Replacing side chains in a minibinder against a Corynebacterium CAP domain protein

The target is a CAP domain-containing protein from Corynebacterium.

Target sequence: MLYPSRMRTLSAAVFISLGMCATTTLSAAPAFAFAPLIAGSSHSSSNPSIPVALPGVHREMPANHDTTHAEQETIRLLNEERVRRGMRPLQSTGFHADLAHQHSGFMAGSGEFHHSTLPERYYVGENILMANYLRWDSCFKLWLNSPSHRDNMLNPAFTKIGVSIVPSLDGNYYATMILGY

Starting binder sequence: MSRRRILIVLDGKLFERVGDEVYVMTRRDTIEIEDTDDDEEFERQIKEAFEDYEDDWEEELEEFRRRHRR

The predicted pose of the binder on its target:
Amino acid sequence: MLYPSRMRTLSAAVFISLGMCATTTLSAAPAFAFAPLIAGSSHSSSNPSIPVALPGVHREMPANHDTTHAEQETIRLLNEERVRRGMRPLQSTGFHADLAHQHSGFMAGSGEFHHSTLPERYYVGENILMANYLRWDSCFKLWLNSPSHRDNMLNPAFTKIGVSIVPSLDGNYYATMILGY
Amino acid sequence: MSRRRILIVLDGKLFERVGDEVYVMTRRDTIEIEDTDDDEEFERQIKEAFEDYEDDWEEELEEFRRRHRR
């Protein structure tokens, strides 16, 4: 009996050597700590103040289609979820971000919505998404609520992440999350 | 008149270990929700859209593992 599927296909069997524990040079993560001015003294300068983020406030995507904040928020929210579950946070890397961007750019430019060959080539997990409307946290919430996508995001073996969200002239956003080593 | 429909398509490609073999699996989900300015309603619609997918995914994984065990 064919297993009921919502437009998915199981790929051919692939033998994969489990990755070695990579020796990671631990660079000190920059602590984003906005220290208040110690003196509490008044400043007449026009220096920017530390923004106050309101809990539970959803933010619309900007009209200029700058997706950088949504990409960063997707990684931050996933790492909060992983830590809450006792997992190691994923490290954002330039390499995985570039892989994600190349694929999101391809989909946005072509209008084709399908997986890349990156999973077979680099042994990465790949979540993709297309939507005609996104909020800042939409990709995170949509992927996390889908059980198959959540399994990628919460796989404890992954250590690296890249996310890219690219707007298209076709009126859609195309997003890719790359999870790897 | 109904509110704007938001169409979302998602697809995941993941590895599933069964015995000594590792398989590459894909799954596509399509959902529709209505736009709203109520954040709790927006969140609720997402959760409801995926409510049935949890059981379907678990059944598929169990059947896949059973079929490829041994």

Nothing here is measured: the structures and binding outcomes are all computed predictions.

The first candidate has proline in place of Phe15, in the binder's first strand, and the model says this strengthens the interface. Phenylalanine rests against target Tyr123 and Val124, whereas proline keeps Val124 and reaches Phe158. Binder Arg28 also gains a backbone hydrogen bond with target Met7. The compact, rigid ring may suit this hydrophobic patch better. This candidate becomes the reference, the design on which replacements are made and judged.

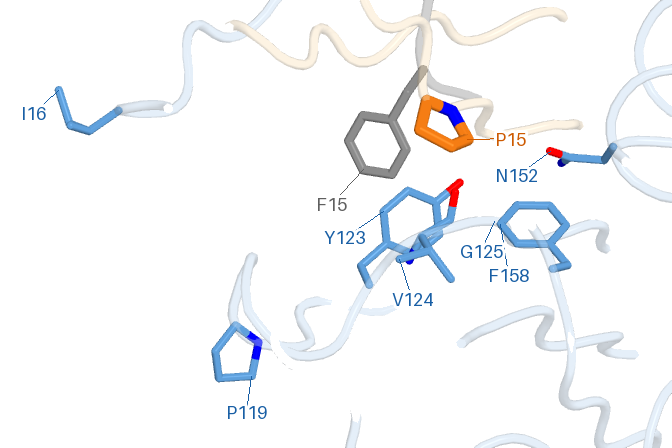
Proline in place of Phe15 near target Tyr123, Val124 and Phe158, with the old side chain gray, the new one orange and target residues blue. Throughout, dashed lines are the polar contacts of just the one model drawn; a bond that most other predictions lack is treated as absent in the text.

Tyrosine in place of Phe42, in the binder's helix, probably binds indistinguishably from the reference. The ring still lies against target Arg135, and its new hydroxyl hydrogen-bonds to Ser138. The pose shifts, however, and the binder's second strand loses contacts with target Met7, Thr9 and Leu10, perhaps cancelling any gain. Phe42 stays.

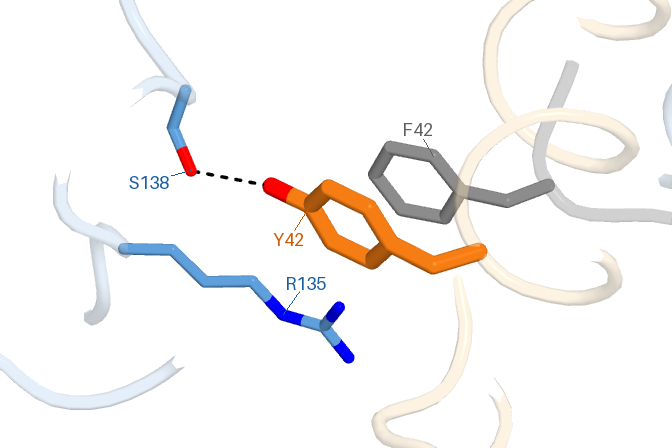
Tyrosine in place of Phe42, with target Arg135 and Ser138.

Swapping in alanine for Gly12 in the first strand and glutamate for Asp39 in the helix is predicted to make a stronger binder. Alanine keeps the backbone hydrogen bond to target His149 and adds packing against Ser148 and His149, which glycine has no side chain to supply. The longer glutamate keeps the salt bridge to target Arg135, adds one to Lys141 and touches Arg59, though it nears the like-charged Asp137. Binder Leu14 and Pro15 lose some packing as the pose moves. Either replacement could explain the gain, and both enter the new reference.

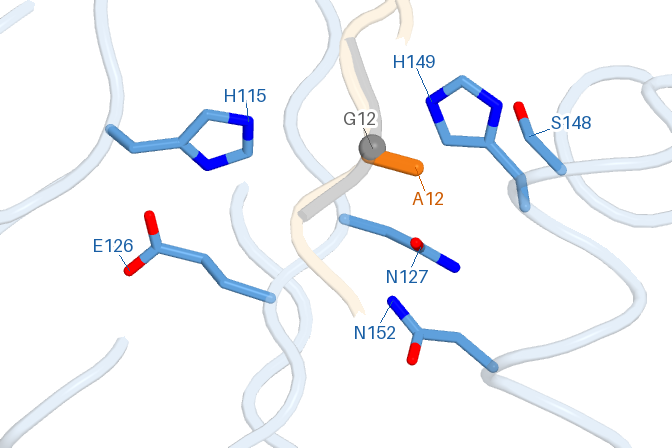
Alanine in place of Gly12 near target Ser148 and His149, with the old binder laid onto the new pose.

With histidine in place of Phe64, late in the helix, the model leaves the interface about as strong as the reference's. Phenylalanine only grazes target Ser17, and histidine finds no steady partner, so there seems little to lose here. The reference stands.

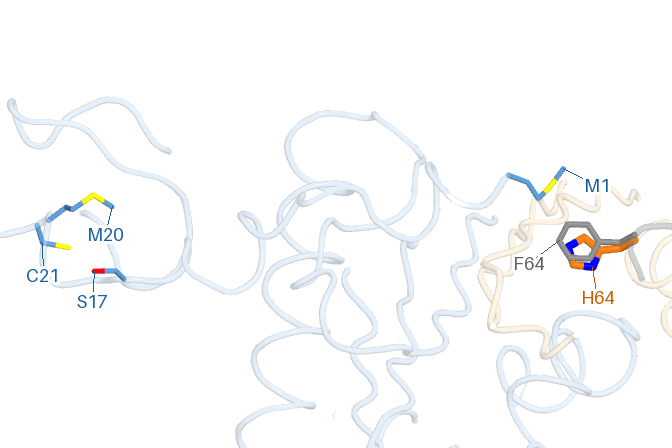
Histidine in place of Phe64, near target Ser17, Met20 and Cys21.

Histidine in place of Tyr53 and glutamine in place of Glu54, both in the helix, probably match the reference in affinity. Histidine takes over tyrosine's packing on target Pro147. Glutamine trades the salt bridge with target Arg150 for a hydrogen bond and also touches Pro147. A neutral polar partner may be enough for that arginine. Neither replacement is kept.

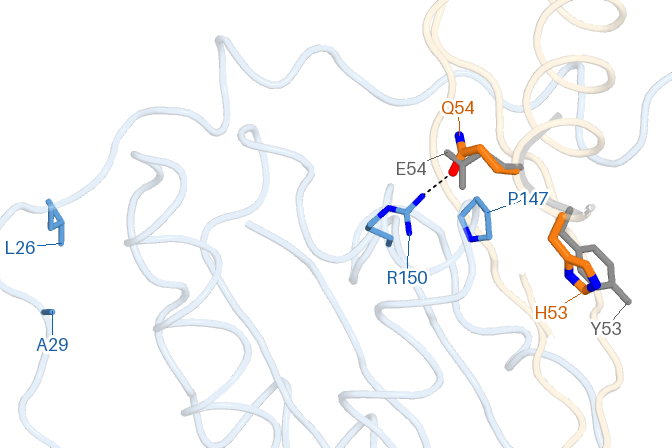
Histidine in place of Tyr53 and glutamine in place of Glu54, with target Pro147 and Arg150.

Swapping in serine for Asp11, in the first strand, should leave an equally good binder, by prediction. Like aspartate, serine sits against target Phe113, His115 and Ile128, hydrogen-bonds to His115 and pairs its backbone with Ile128. A backbone bond to His115 goes, along with some contacts elsewhere. The negative charge appears dispensable, but the reference retains Asp11.

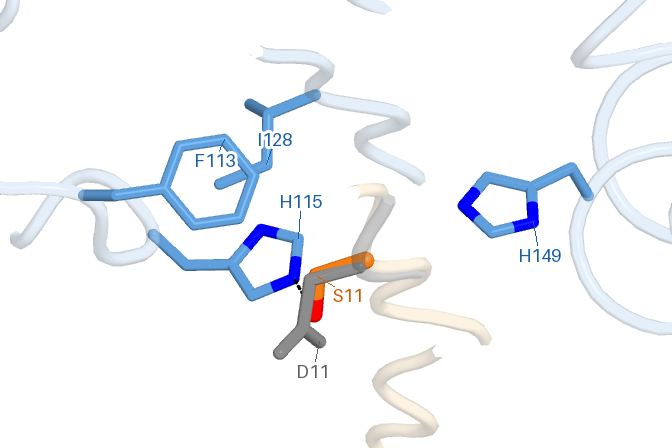
Serine in place of Asp11, with target Phe113, His115, Ile128 and His149.

With valine in place of Arg5 and tyrosine in place of Leu10, both in the first strand, the model says the interface weakens greatly. Valine preserves the backbone hydrogen bond to target Asn132. Leucine nestles among target Leu129, Leu142, Trp143 and His149; tyrosine loses Leu129, touches Ser146 and hydrogen-bonds to the Leu142 backbone. Binder Ile8 comes away from target Leu129 and Ala131, and binder Asp29 loses its bond to target Ser146. An oversized ring prying the strand from a hydrophobic pocket is the likelier cause, though valine is not tested alone. Both are discarded.

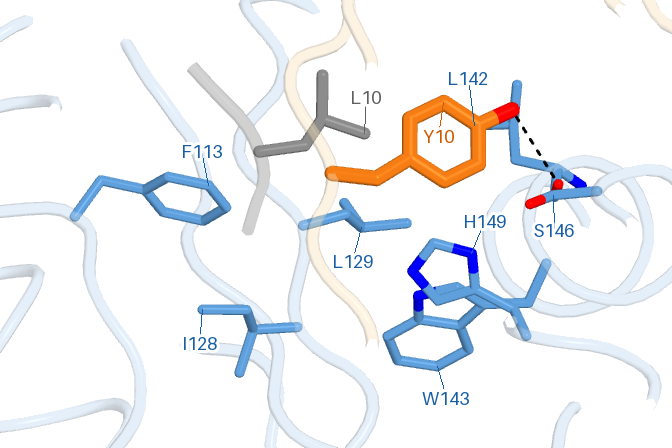
Tyrosine in place of Leu10, among target Leu129, Leu142, Trp143, Ser146 and His149.

Lysine in place of Arg3 and glutamate in place of Asp11 probably bind much as the reference does. Neither residue at loop position 3 holds the target steadily. Glutamate loses the packing on target Phe113 and the side-chain hydrogen bond to His115, but keeps the backbone bonds to His115, Ile128 and His149. Together with serine, this suggests that the backbone matters most at position 11. The reference is unchanged.

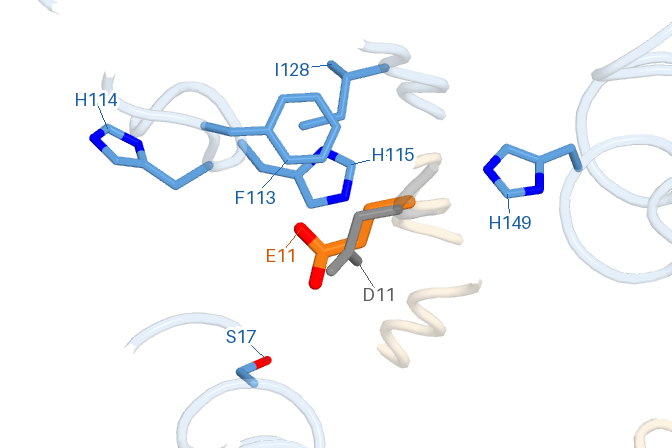
Glutamate in place of Asp11 near target Phe113, His115 and Ile128, with the old binder laid onto the new pose.

Swapping in serine for Lys13 in the first strand and phenylalanine for Tyr23 in the second gives about the same predicted affinity. Serine gives up lysine's salt bridge to target Glu120 and bond to Ser116, but retains the backbone bonds to Glu126 and Asn152 and touches Pro119. Position 23 goes from no steady contact to brushing target Phe15. The salt bridge seems optional, at least in this combination. Neither is adopted.

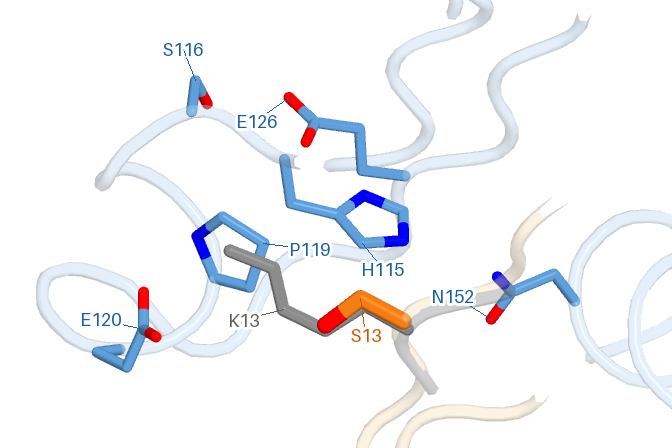
Serine in place of Lys13, with target His115, Pro119, Glu120 and Glu126.

For phenylalanine in place of Leu7 in the first strand and leucine in place of Val22 in the second, the model finds the interface essentially intact. Position 7 holds target Asn132 through its backbone, which either residue can do. Leu22 reaches target Tyr123, where valine has no steady contact, but brings no evident benefit. The reference carries on.

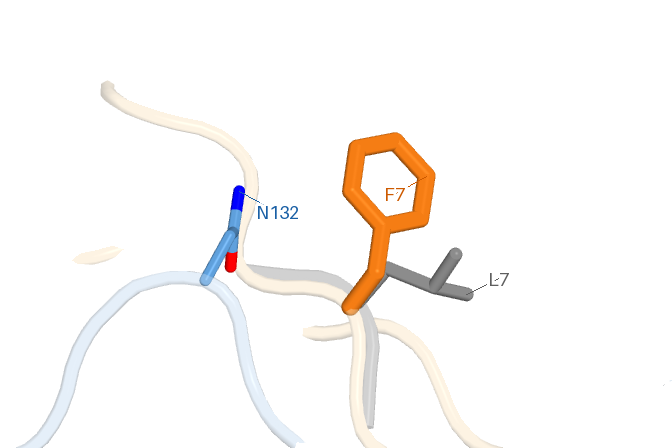
Phenylalanine in place of Leu7 beside target Asn132, with the old binder laid onto the new pose.

Glutamate in place of Asp35, in a loop, and methionine in place of Glu60, in the helix, probably bind on a par with the reference. Aspartate touches target Tyr133 and forms a salt bridge with Arg135; glutamate loses these and approaches the target's own Glu60, a like charge. Binder position 60 has no steady contact either way. Binder Arg5 and Leu7 also lose their bonds to target Asn132. These losses do not explain the level outcome, and neither replacement is kept.

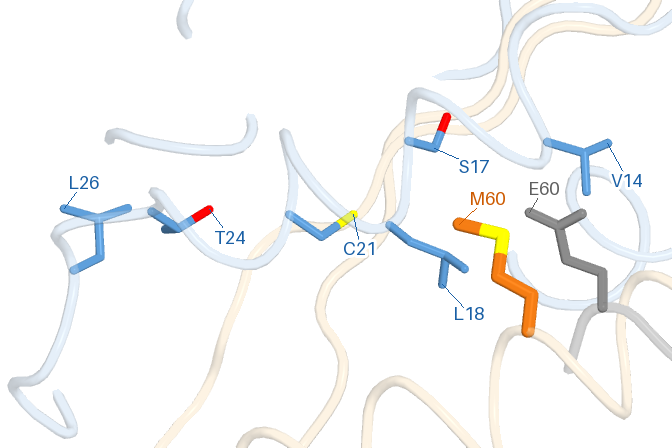
Methionine in place of binder Glu60, near target Ser17, Leu18 and Cys21.

Swapping in asparagine for Ala12 in the first strand and leucine for Glu40 in the helix is predicted to leave a much weaker binder. Position 40 has no steady target contact before or after. Asparagine still packs on target Ser148 and His149 and adds hydrogen bonds to Ser148 and His115, but binder Asp11 and Lys13 lose bonds to target His115 and Ser116 respectively. A larger polar group may crowd a site suited to a methyl, although Leu40 cannot be ruled out. Both are dropped.

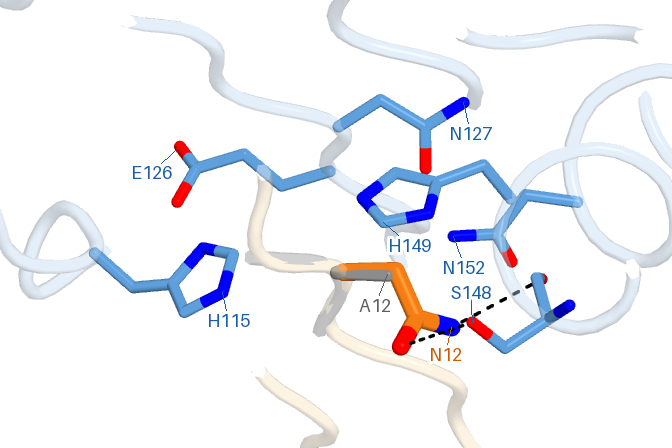
Asparagine in place of Ala12 near target His115, Ser148 and His149, with the old binder laid onto the new pose.

With valine in place of Leu7 and lysine in place of Glu21, the model sees little change in binding. Valine keeps the backbone bonds to target Asn132, as phenylalanine does. Position 21, in the second strand, has no steady target contact with either charge, which may be why the reversal is tolerated. The reference stays.

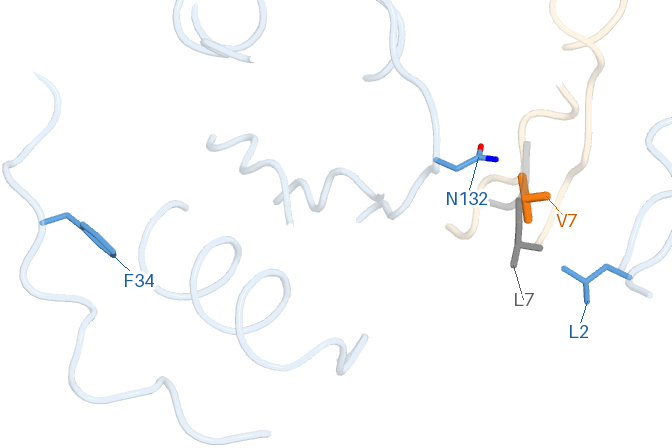
Valine in place of Leu7, with target Leu2, Phe34 and Asn132.

Alanine in place of Arg4, in the loop before the first strand, is probably neither tighter nor looser than the reference. Arginine leans on target Tyr133, while alanine makes no steady contact, so that packing seems to contribute little. Arg4 remains.

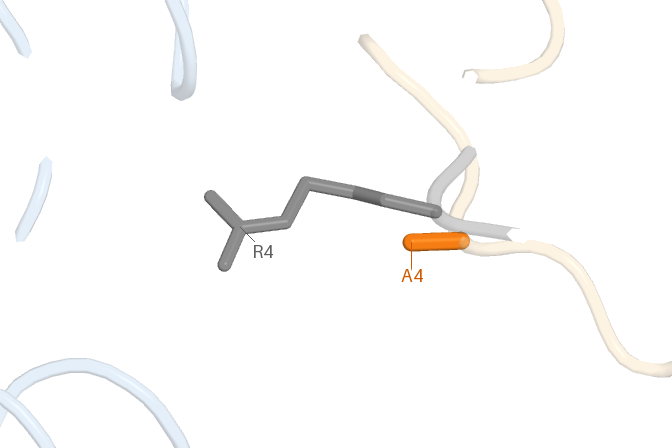
Alanine in place of Arg4, with the old binder laid onto the new pose and no target residue close enough to draw.

Swapping in phenylalanine for Arg4 and glutamine for Glu60 yields an equally good binder in the prediction. Phenylalanine packs on target Tyr133 as arginine does, and binder position 60 still lacks a steady partner. Position 4 thus appears to tolerate charged, small and aromatic side chains. Neither replacement goes forward.

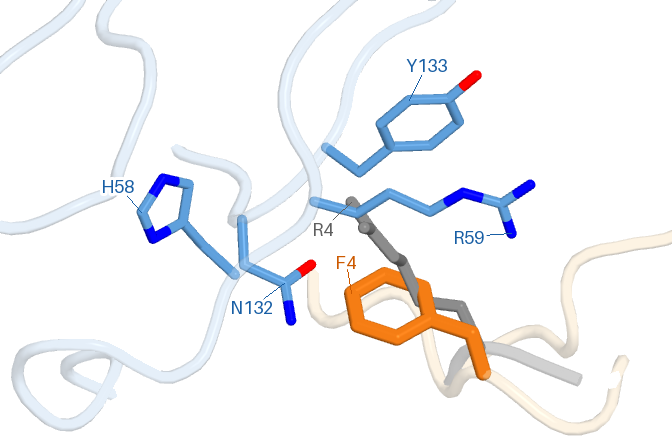
Phenylalanine in place of Arg4 near target Asn132 and Tyr133, with the old binder laid onto the new pose.

For phenylalanine in place of Val24, in the second strand, the model says the interface holds at about the same strength. The ring keeps valine's contact with target Glu120 and adds Pro119. As the pose shifts, binder Leu14 gains packing on target Asp151 and Asn152, while binder Leu10 loses target Leu142. Such gains and losses may balance, and Val24 stays.

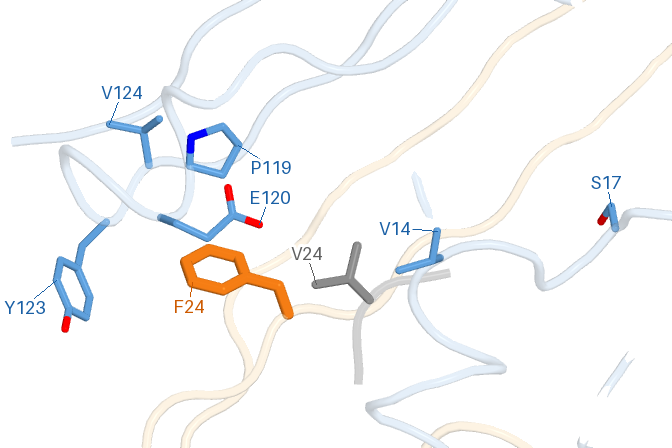
Phenylalanine in place of Val24, with target Pro119, Glu120 and Tyr123.

Lysine in place of Arg5 is probably indistinguishable from the reference in binding. Both are long and positively charged, and both bond to target Asn132 through the backbone, so little changes chemically. The reference is retained.

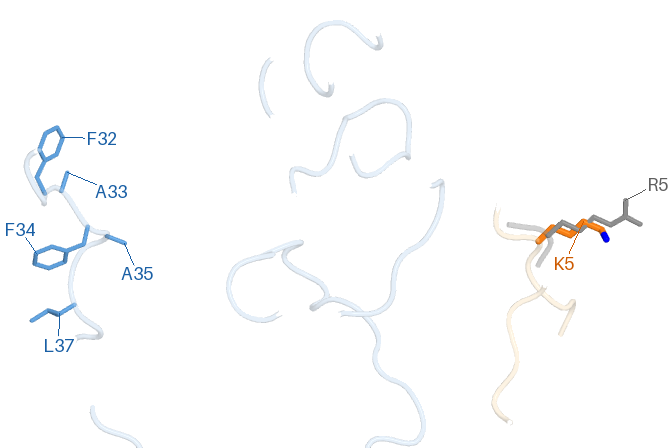
Lysine in place of Arg5, near target Phe32, Phe34 and Leu37.

The best design overall comes from the third candidate and carries Ala12, Pro15 and Glu39. It is predicted to bind better than the starting binder, with a confidently modelled interface.

Final sequence: MSRRRILIVLDAKLPERVGDEVYVMTRRDTIEIEDTDDEEEFERQIKEAFEDYEDDWEEELEEFRRRHRR

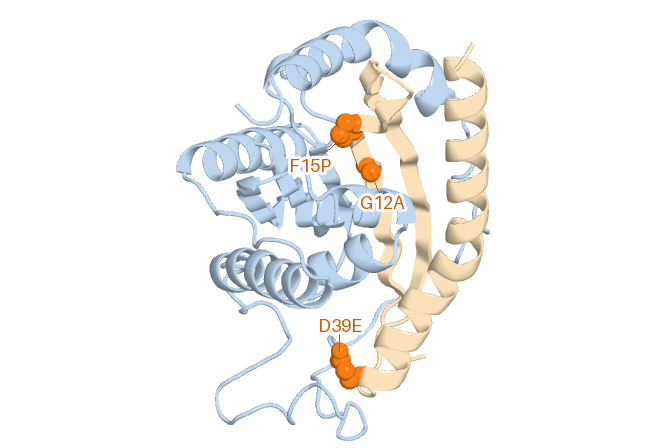
The whole final complex, with the target pale blue, the binder pale orange and side chains that differ from the start as orange spheres.

The predictions favor a binder strand that pairs its backbone with the target's, through binder positions 7, 9, 11 and 13 against target Asn132, Met130, Ile128 and Glu126. Side chains at positions 7, 11 and 13 appear fairly forgiving. The favored designs keep aliphatic Ile8 and Leu10 against the hydrophobic patch around target Leu129 and Leu142, a small alanine at 12 against Ser148 and His149, and proline at 15 beside Phe158.

Along the binder's helix, they have acidic Glu39 and Glu43 facing the basic patch of target Arg135 and Lys141. Binder Ile46, Phe50, Tyr53 and Trp57 cover the target from Leu142 to Ser148 with hydrophobic and aromatic groups, though only position 53 among them is varied.

The predictions argue for avoiding a bulky aromatic at position 10 and a larger polar residue at 12, with the caution that each is tested alongside another replacement. Extra hydrogen bonds or packing at the margins, as at positions 22, 24 and 42, bring no predicted gain.